Nanobody design against a Gemmatimonadota hydroxymethylglutaryl-CoA reductase

The target is hydroxymethylglutaryl-CoA reductase from a Gemmatimonadota bacterium, possibly a single domain of it: MEIDLALTADAATIDAAGKLNLLGVFDQISAARFPARHGRLTLVLRFTGGVADAGTHELTIKLMTPSGAELVAIRGELNVSPGRGSIQTGIRVPHVINMDGLVFQEAGVHTFEILVNDRHQATLPLTIAQQGPVS

The starting binder is a 121-residue nanobody (VHH): QVQLQESGGGLVQPGGSLRLSCAASGRISESNAMSWFRQAPGKEREFVATAQWIYRSRFYADSVQGRFTVSRDNAKNTVYLQMNSLKPEDTAVYYCAISSQPTLTGDYDYWGQGTQVTVSS

Co-folded model of the target and the binder:
């Protein structure tokens, strides 16, 4: 089970046809002062695999600060069921995770670390930039 | 409008178990996140678990992983929290919450009144 898409955005939806819609993809958040609260951060992941990957998978999502602290530490599970004609249909499952009201304590590069079944599958940097005064 | 009612809280000894229930009144979608939060005295409200039924996924705070299990019965508009191997640190008011979008943080649209869980030796 692998990840072939990892990004952060202002919003994401998955429609009834299974299409992924993304609004405002970004890799940087600017803040004038700290601590800084961000209203919504949408993490989008897409999991891929074959028919042998049907079943339950462990998921770990961490957001690491530049100083090495865990700002977000979540463990979960995904239950992936075979689709219609599962031997002929690959697994491609988008997942939208909204994180509202995150508080960043420091500027710098933060890193999402995503593990599936305890194996590292994605690293996604997120820069928290301090917006300086206009001189 | 959605109203939430938690039940199943109480006093339990360390190592014990409790099952919380949260019944939602009104219309909810399978795409809504149904989640549990808790707040200990003098602390901020913290995320415990969420069930995202449309994605067939469940997420847990690291502090409860392996001990707590969230489940959801969409036919009954109800989310459950099975709490096993309870510790004194789990003592808190537990809140059920629903959001119109999947979320893991405290900006939920509807909140229950809370149910007290006390783990004491």
């Amino acid at each position: 089970m692998e990840i072939d898409l990892a990004l952060t955005a202002d919003a994401a939806t998955i429609d009834a046809a299974g299409k992924l819609n993304l609004l405002g993809v970004f890799d940087q958040i600017s803040a004038a002062r700290f601590p800084a609260r961000h209203g919504r951060l949408t993490l989008v992941l897409r999991f891929t695999g074959g028919v042998a990957d049907a079943g339950t998978h462990e998921l770990t999502i961490k957001l690491m600060t530049p100083s090495g602290a865990e700002l977000v530490a979540i463990r979960g599970e995904l239950n992936v069921s075979p689709g219609r004609g599962s031997i002929q249909t690959g697994i491609r499952v988008p997942h939208v995770i909204n994180m509202d009201g995150l508080v960043f304590q420091e500027a710098g590069v933060h890193t999402f670390e995503i593990l599936v079944n305890d194996r590292h599958q994605a690293t996604l940097p997120l820069t928290i930039a301090q917006q300086g005064p206009v001189s | 409008q959605v109203q939430l009612q938690e039940s199943g809280g109480g006093l339990v000894q360390p190592g014990g178990s409790l099952r919380l229930s949260c019944a939602a009144s009104g219309r909810i979608s399978e795409s809504n996140a149904m989640s549990w939060f808790r707040q200990a005295p003098g602390k901020e409200r913290e995320f415990v678990a969420t069930a995202q039924w449309i994605y067939r996924s469940r997420f847990y705070a690291d502090s409860v992983q392996g001990r707590f299990t969230v489940s959801r019965d969409n036919a009954k508009n109800t989310v459950y929290l099975q709490m096993n191997s309870l510790k004194p640190e789990d003592t808190a008011v537990y809140y059920c919450a629903i959001s119109s979008q999947p979320t893991l943080t405290g900006d939920y649209d509807y909140w229950g009144q809370g149910t007290q869980v006390t783990v004491s030796s």

The site consists mostly of target β-strands, chiefly Ala73 to Asn79 and Val93 to Asp100, together with target Ile14, Arg37, Arg40, Leu59, Ile61 and the loop residue Glu70. The starting nanobody cannot be placed on the target with confidence. Binding is judged from computed complexes, so neither structures nor outcomes are measured. Numbering is sequential along each chain and follows no antibody scheme. Residues belong to the binder unless marked as the target's.

Variant 1. The Arg58→Thr + Pro102→Ile variant is predicted to gain greatly in affinity, and becomes the running best. Thr58 in CDR2 forms a backbone hydrogen bond with target Glu77. Ile102 in CDR3 pairs with the backbone of target Asn98 and rests against target Ile97. Both new residues are β-branched and suit an extended strand, and replacing proline frees a backbone NH. The loops probably become better able to pair with target strands, though neither substitution can be credited alone.

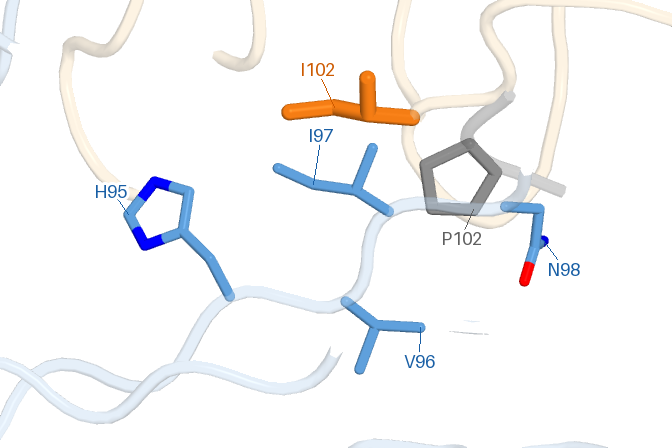
Pro102→Ile beside target His95, Val96, Ile97 and Asn98, with the old side chain gray, the new one orange and target residues blue. The close-ups each come from a single predicted structure, whose polar contacts are dashed; the text goes by what most predictions agree on, which may be fewer bonds.

Variant 2. With Trp53→Glu + Asp107→Asn, the binder is expected to bind about as strongly as the running best, which stays in place. Neither position 53 in CDR2 nor 107 in CDR3 touches the target consistently, before or after. That may be why even trading a large ring for an acid is tolerated.

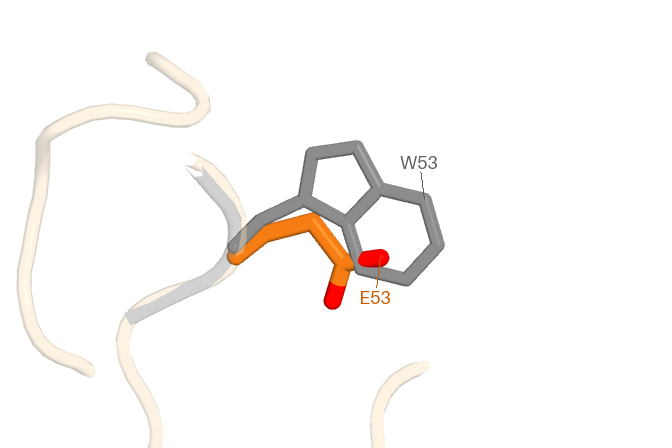
Trp53→Glu, with no target residue near enough to draw.

Variant 3. Carrying Gln52→Lys + Phe59→Met, the binder is modelled to fall far below the running best. In CDR2, Gln52 only grazes target His95, and Lys52 has no lasting contact. Phe59 covers a largely hydrophobic patch of target Leu59, Ile61, Ile74, Gly76, His95 and Ile97. Met59 misses target Ile61, Ile74 and Gly76, suggesting that a flexible chain replaces the flat ring poorly. Nearby, Tyr55 leaves target His95, and Arg56 loses its backbone bond with target Asn79.

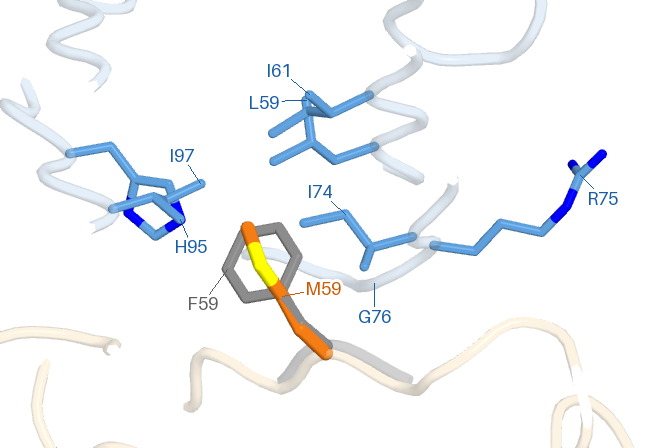
Phe59→Met among target Leu59, Ile61, Ile74, Gly76, His95 and Ile97.

Variant 4. The Ile54→Thr + Ser57→Asn variant is predicted to lose much affinity. Both positions lie in CDR2, where Ile54 merely brushes target Arg84 and Thr54 makes no stable contact. Ser57 nestles against target His95 and hydrogen-bonds to it. Asn57 keeps a hydrogen bond there and reaches target Leu78 and Asn79, but Tyr55 leaves target Ile14 and Pro94, and Arg56 loses its backbone pairing. The larger side chain may displace its neighbours. New hydrogen bonds from Gln101 to target Ala12 and Asn98 do not compensate.

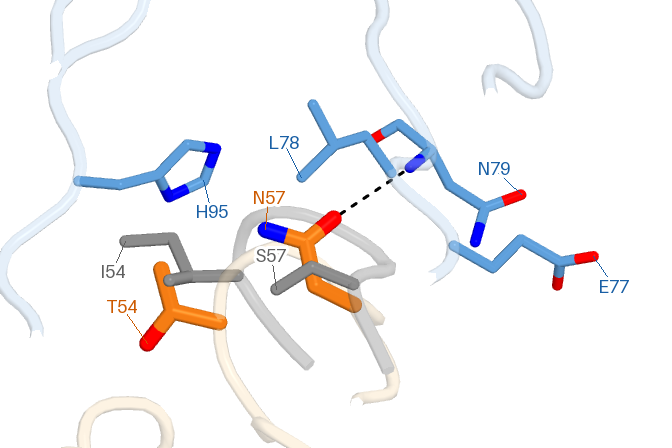
Ser57→Asn and Ile54→Thr, with target Glu77, Leu78, Asn79 and His95.

Variant 5. With Ile54→Tyr + Ser57→Ala, computed binding is far weaker than for the running best. The Tyr54 backbone gains a hydrogen bond to target Arg84, and Gln101 again bonds to target Ala12 and Asn98. Ala57, however, has no hydroxyl to offer target His95, and Phe59 slips off target Ile61 and His95. The serine's hydrogen bond may help seat this part of the loop.

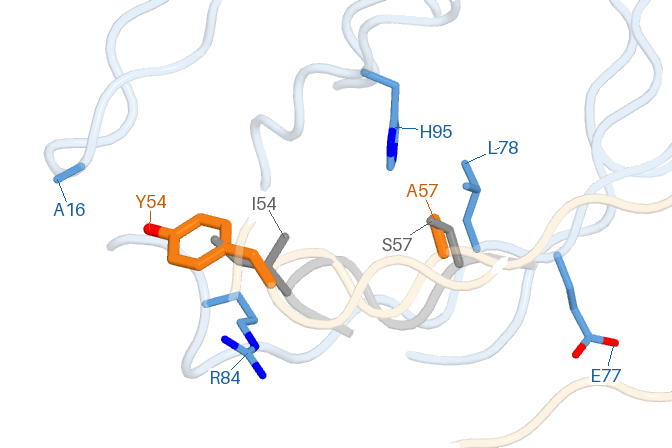
Ser57→Ala and Ile54→Tyr, with target Ala16, Glu77, Leu78, Arg84 and His95.

Variant 6. When Phe59→Ser + Thr105→Asn is included, the binder is expected to trail the running best badly, and its placement becomes uncertain. Serine is too small and polar to cover the patch beneath Phe59, which is a plausible cause. Thr105 in CDR3 hydrogen-bonds to the backbone of target Asp100, so replacing it may also contribute.

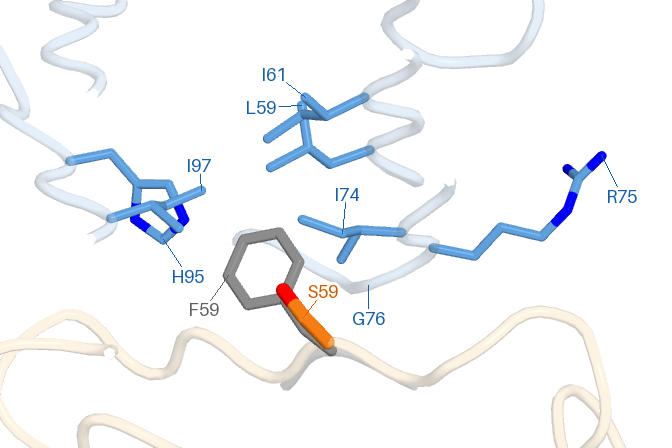
Phe59→Ser, with target Leu59, Ile61, Ile74, Gly76, His95 and Ile97.

Variant 7. The Ile54→Thr + Phe59→Trp variant is predicted to keep roughly the affinity of the running best, and is not carried forward. Trp59 covers the same patch as phenylalanine and extends to target Arg75, so a larger hydrophobic ring appears to fit. Thr54 again stays clear of the target. Its tolerance here points to Asn57 as the likelier problem in variant 4.

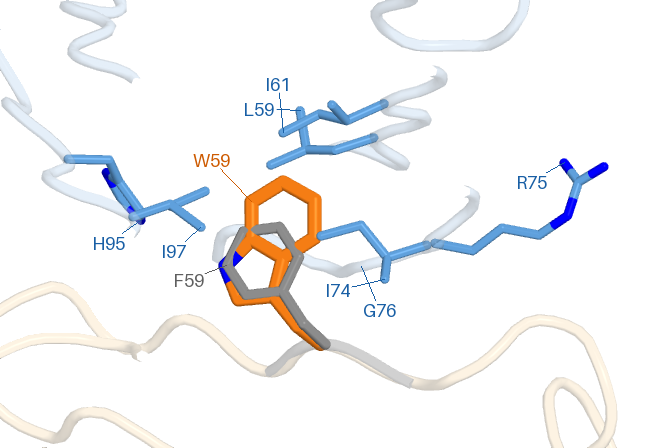
Phe59→Trp among target Leu59, Ile61, Ile74, Arg75, Gly76, His95 and Ile97.

Variant 8. With Phe59→Tyr + Thr105→Tyr, modelled binding is much weaker than for the running best. Tyr59 hydrogen-bonds to target His95 but gives up target Ile61 and Ile97, perhaps because its hydroxyl suits the hydrophobic patch poorly. Tyr105 lies against target Met99, Asp100 and Leu102 without threonine's hydrogen bond. Tyr55 gains a backbone bond with target Asn79 while leaving target Ile14 and Pro94. Either substitution could be responsible.

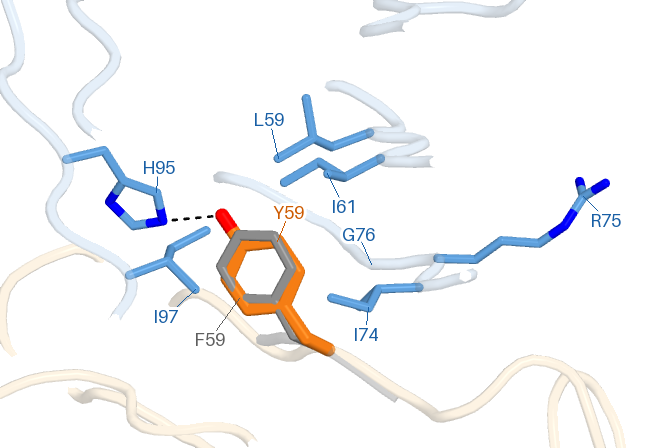
Phe59→Tyr among target Leu59, Ile61, Ile74, Gly76, His95 and Ile97.

Variant 9. Carrying Gln52→Ile + Arg56→Pro, the binder is predicted to perform far below the running best, with no reliable binding arrangement. Gln52 has little contact to lose. Arg56 lies against target Asn79 and pairs with its backbone, despite the nearby positive charge of target Arg84. Proline lacks an amide hydrogen and restricts the backbone, so it could disrupt that pairing.

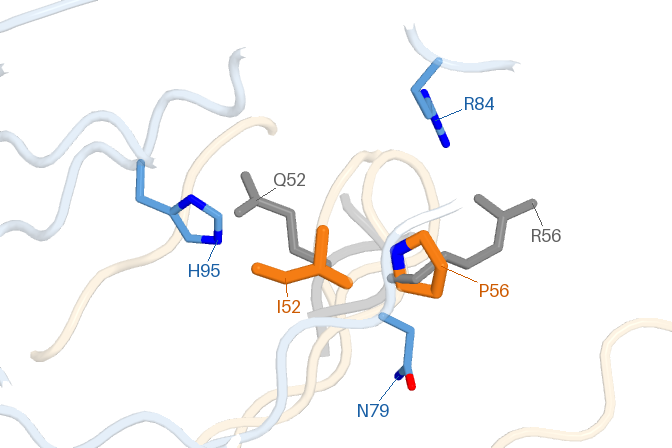
Arg56→Pro and Gln52→Ile, with target Asn79, Arg84 and His95.

Variant 10. The Phe59→Met + Ile102→Leu variant is expected to lose substantial affinity. Leu102 preserves isoleucine's contacts with target Ile97 and Asn98, whereas Met59 reaches only target Ile74, Gly76 and Ile97. As in variant 3, incomplete coverage of the patch is the likelier cause. CDR3 also changes: Gln101 trades its packing on target Val96 for hydrogen bonds to target Ala12 and Asn98, and Leu104 leaves target Met99.

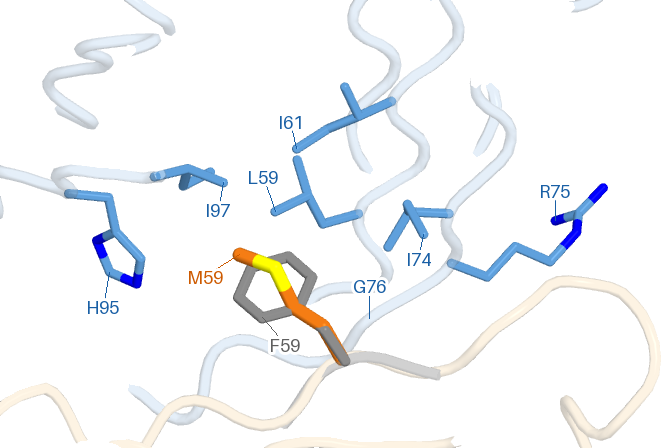
Phe59→Met, with target Leu59, Ile61, Ile74, Gly76, His95 and Ile97.

Variant 11. With Tyr55→His + Leu104→Val, predicted binding is far weaker than for the running best, and no dependable pose emerges. In CDR2, Tyr55 spans target Ile14, Val93, Pro94 and His95. In CDR3, Leu104 sits against target Ile74, Ile97 and Met99 while pairing with the backbone of target Asn98. Both replacements are smaller and may leave hydrophobic surface uncovered, but their effects cannot be separated.

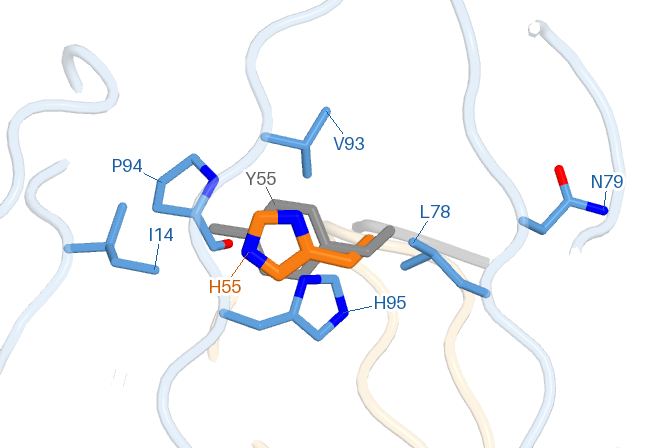
Tyr55→His, with target Ile14, Leu78, Asn79, Val93, Pro94 and His95.

Variant 12. When Ile54→Lys + Gln101→Leu is included, the binder is modelled to underperform the running best, by a clear but moderate margin. Lys54 just grazes target Ala16, and Leu101 in CDR3 rests on target Val96 as glutamine does. Arg56 is no longer near the like charge of target Arg84. These contacts do not explain the loss.

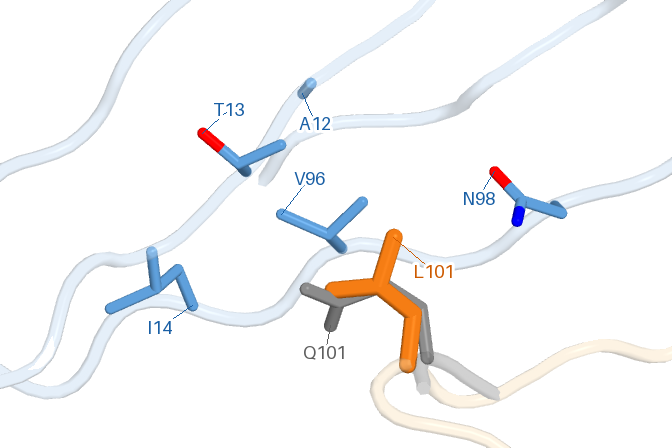
Gln101→Leu beside target Ala12, Thr13, Ile14, Val96 and Asn98.

Variant 13. The Gln52→Glu + Tyr55→Gly variant is predicted to drop sharply in affinity. Glu52 skims target His95 much as glutamine does. Gly55 gives up all the ring's packing and only brushes target Asn79, while Phe59 leaves target Ile61 and Gln101 again swaps packing for hydrogen bonds. Having no side chain at 55 probably both removes contact and loosens the loop.

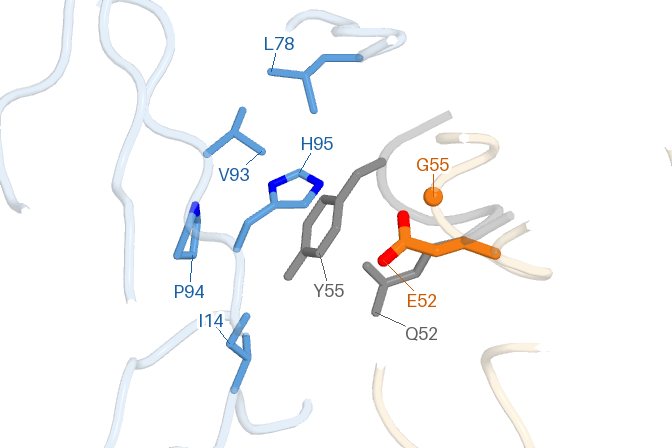
Tyr55→Gly and Gln52→Glu, with target Ile14, Leu78, Val93, Pro94 and His95.

Variant 14. With Ile54→Leu + Tyr55→Lys, the binder is expected to bind much more weakly than the running best. Leu54 makes no persistent contact. Lys55 hydrogen-bonds to the backbone of target Pro94 and lies against target His95, but leaves target Ile14 and Val93. Ser57 stops packing against target His95 and Phe59 leaves target Ile61, so the cost may be spread along CDR2. Gln101's extra hydrogen bonds reappear without rescuing the result.

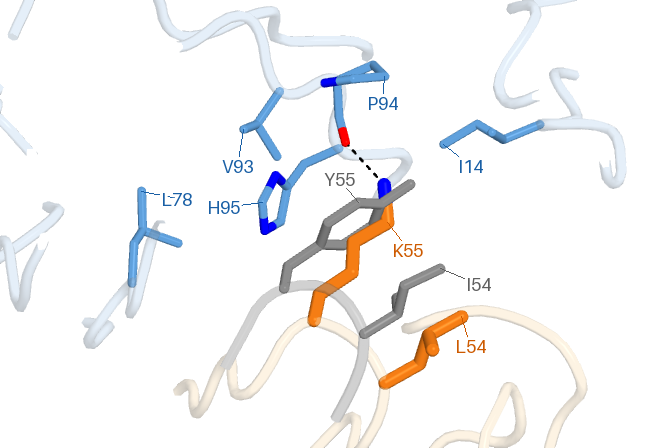
Tyr55→Lys and Ile54→Leu, with target Ile14, Leu78, Val93, Pro94 and His95.

Variant 15. Carrying Ser100→Asp + Asp107→Asn, the binder is predicted to outbind the running best plainly, and takes its place. Both positions are in CDR3. The binder's Asp100, like the serine, has no regular target contact, and Asn107 only skims the target's Asp100, so contacts do not account for the gain. Asn107 brings no benefit in variant 2, which hints at a role for position 100 or for the combination, perhaps through loop shape.

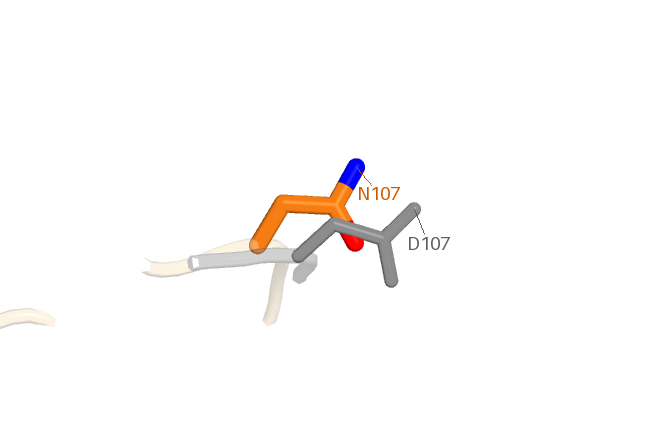
Asp107→Asn, with no target residue near enough to draw.

Variant 16. The Arg56→Leu + Leu104→Ala variant is computed to lose much of the new running best's affinity, along with any well-defined pose. Alanine is too short to replace Leu104 among target Ile74, Ile97 and Met99, which fits the result with valine in variant 11. Leucine at 56 can in principle still pair through its backbone, but it puts a nonpolar side chain beside target Asn79. Either change may matter.

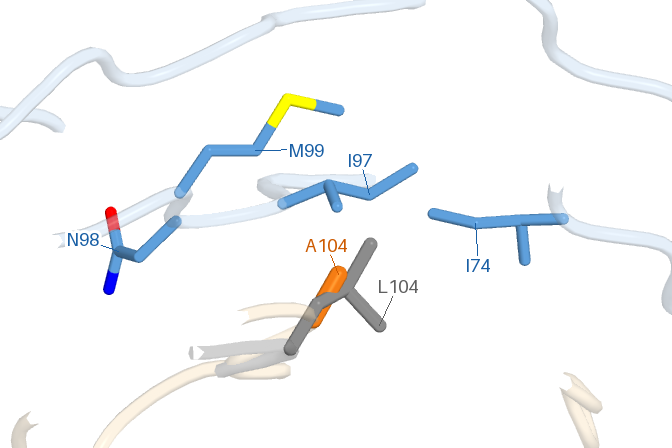
Leu104→Ala, with target Ile74, Ile97, Asn98 and Met99.

Variant 17. With Tyr55→Asn + Thr58→Met, predicted binding roughly matches the running best, which is retained. Asn55 hydrogen-bonds to the backbone of target Pro94 and touches target His95. Met58 keeps the backbone bond with target Glu77 and adds side-chain packing on it. Phe59 picks up target Ile97, while Ser57 leaves target Leu78. Tyrosine is therefore not indispensable at 55. Since Lys55 makes similar contacts in variant 14, the difference may lie in compensation by Met58 or in asparagine's smaller, neutral side chain.

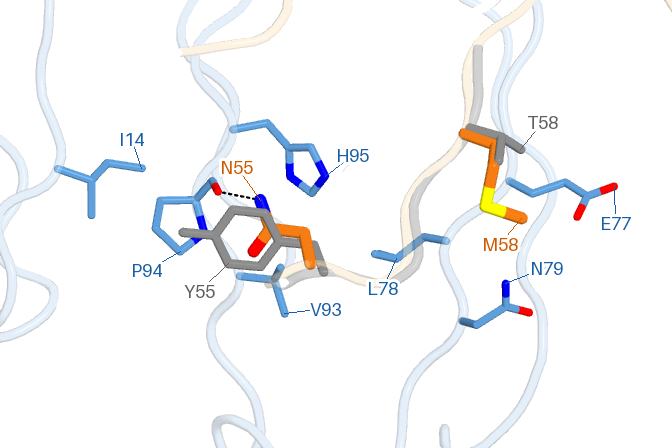
Tyr55→Asn and Thr58→Met, with target Ile14, Glu77, Val93, Pro94 and His95.

Variant 18. When Ile54→Phe + Ser57→Asp is included, the binder is expected to fall well short of the running best. Position 54 stays clear of the target. Asp57 keeps serine's contacts with target Leu78 and His95 and adds a hydrogen bond to the backbone of target Asn79. However, backbone pairing is lost between Arg56 and target Asn79 and between Ile102 and target Val96, and Phe59 leaves target His95. As with asparagine, a larger residue at 57 seems to gain a bond at its neighbours' expense.

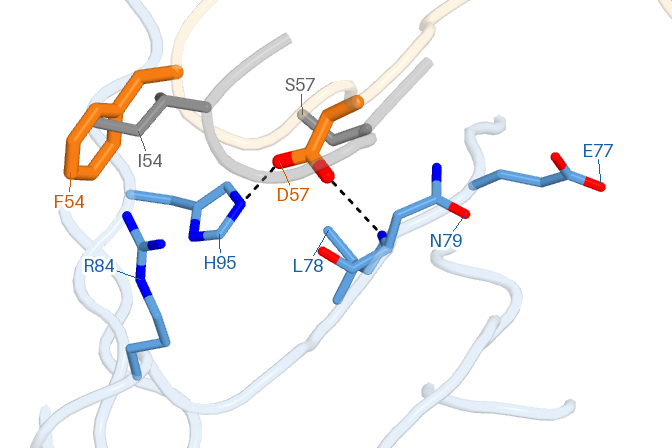
Ser57→Asp and Ile54→Phe, with target Glu77, Leu78, Asn79, Arg84 and His95.

The best design overall is variant 15, which carries Arg58→Thr + Ser100→Asp + Pro102→Ile + Asp107→Asn. It has a confidently modelled interface and is predicted to bind far better than the start.

Its sequence is: QVQLQESGGGLVQPGGSLRLSCAASGRISESNAMSWFRQAPGKEREFVATAQWIYRSTFYADSVQGRFTVSRDNAKNTVYLQMNSLKPEDTAVYYCAISDQITLTGNYDYWGQGTQVTVSS

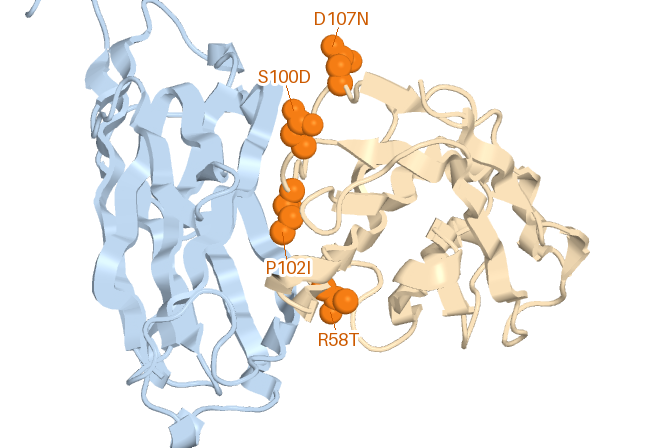
The whole final complex, with the target pale blue, the binder pale orange and the side chains that differ from the start as orange spheres.

The predictions favor a binder that pairs its backbone with the target's strands. Arg56, Thr58 and the framework residues Tyr60 and Asp62 run along target Asn79, Glu77, Arg75 and Ala73. Ile102, Leu104 and Thr105 pair with target Val96, Asn98 and Asp100, and Thr103 adds a hydrogen bond to target Asn98. These stretches appear to need strand-compatible residues, such as threonine or methionine at 58 and isoleucine at 102, with proline best avoided.

Among side chains, the models favor phenylalanine or tryptophan at 59 over the hydrophobic patch, and leucine at 104 against target Ile74, Ile97 and Met99, with framework Phe47 also touching target Ile74. At 57 they favor serine, which is small yet can hydrogen-bond to target His95. Tyrosine suits 55, with asparagine tolerated alongside Met58. Arg56, Gln101 and Thr105 are best kept, and the Asp100 and Asn107 pair is favored for reasons the contacts leave open. Positions 53 and 54 offer little direct contact.

The predictions disfavor methionine, serine or tyrosine at 59, shorter side chains at 104, alanine or larger polar residues at 57, and glycine, histidine or lysine at 55. Every substitution is tested with a partner, so these assignments remain inferences. Across them, an extra hydrogen bond is not expected to repay lost hydrophobic packing or strand pairing.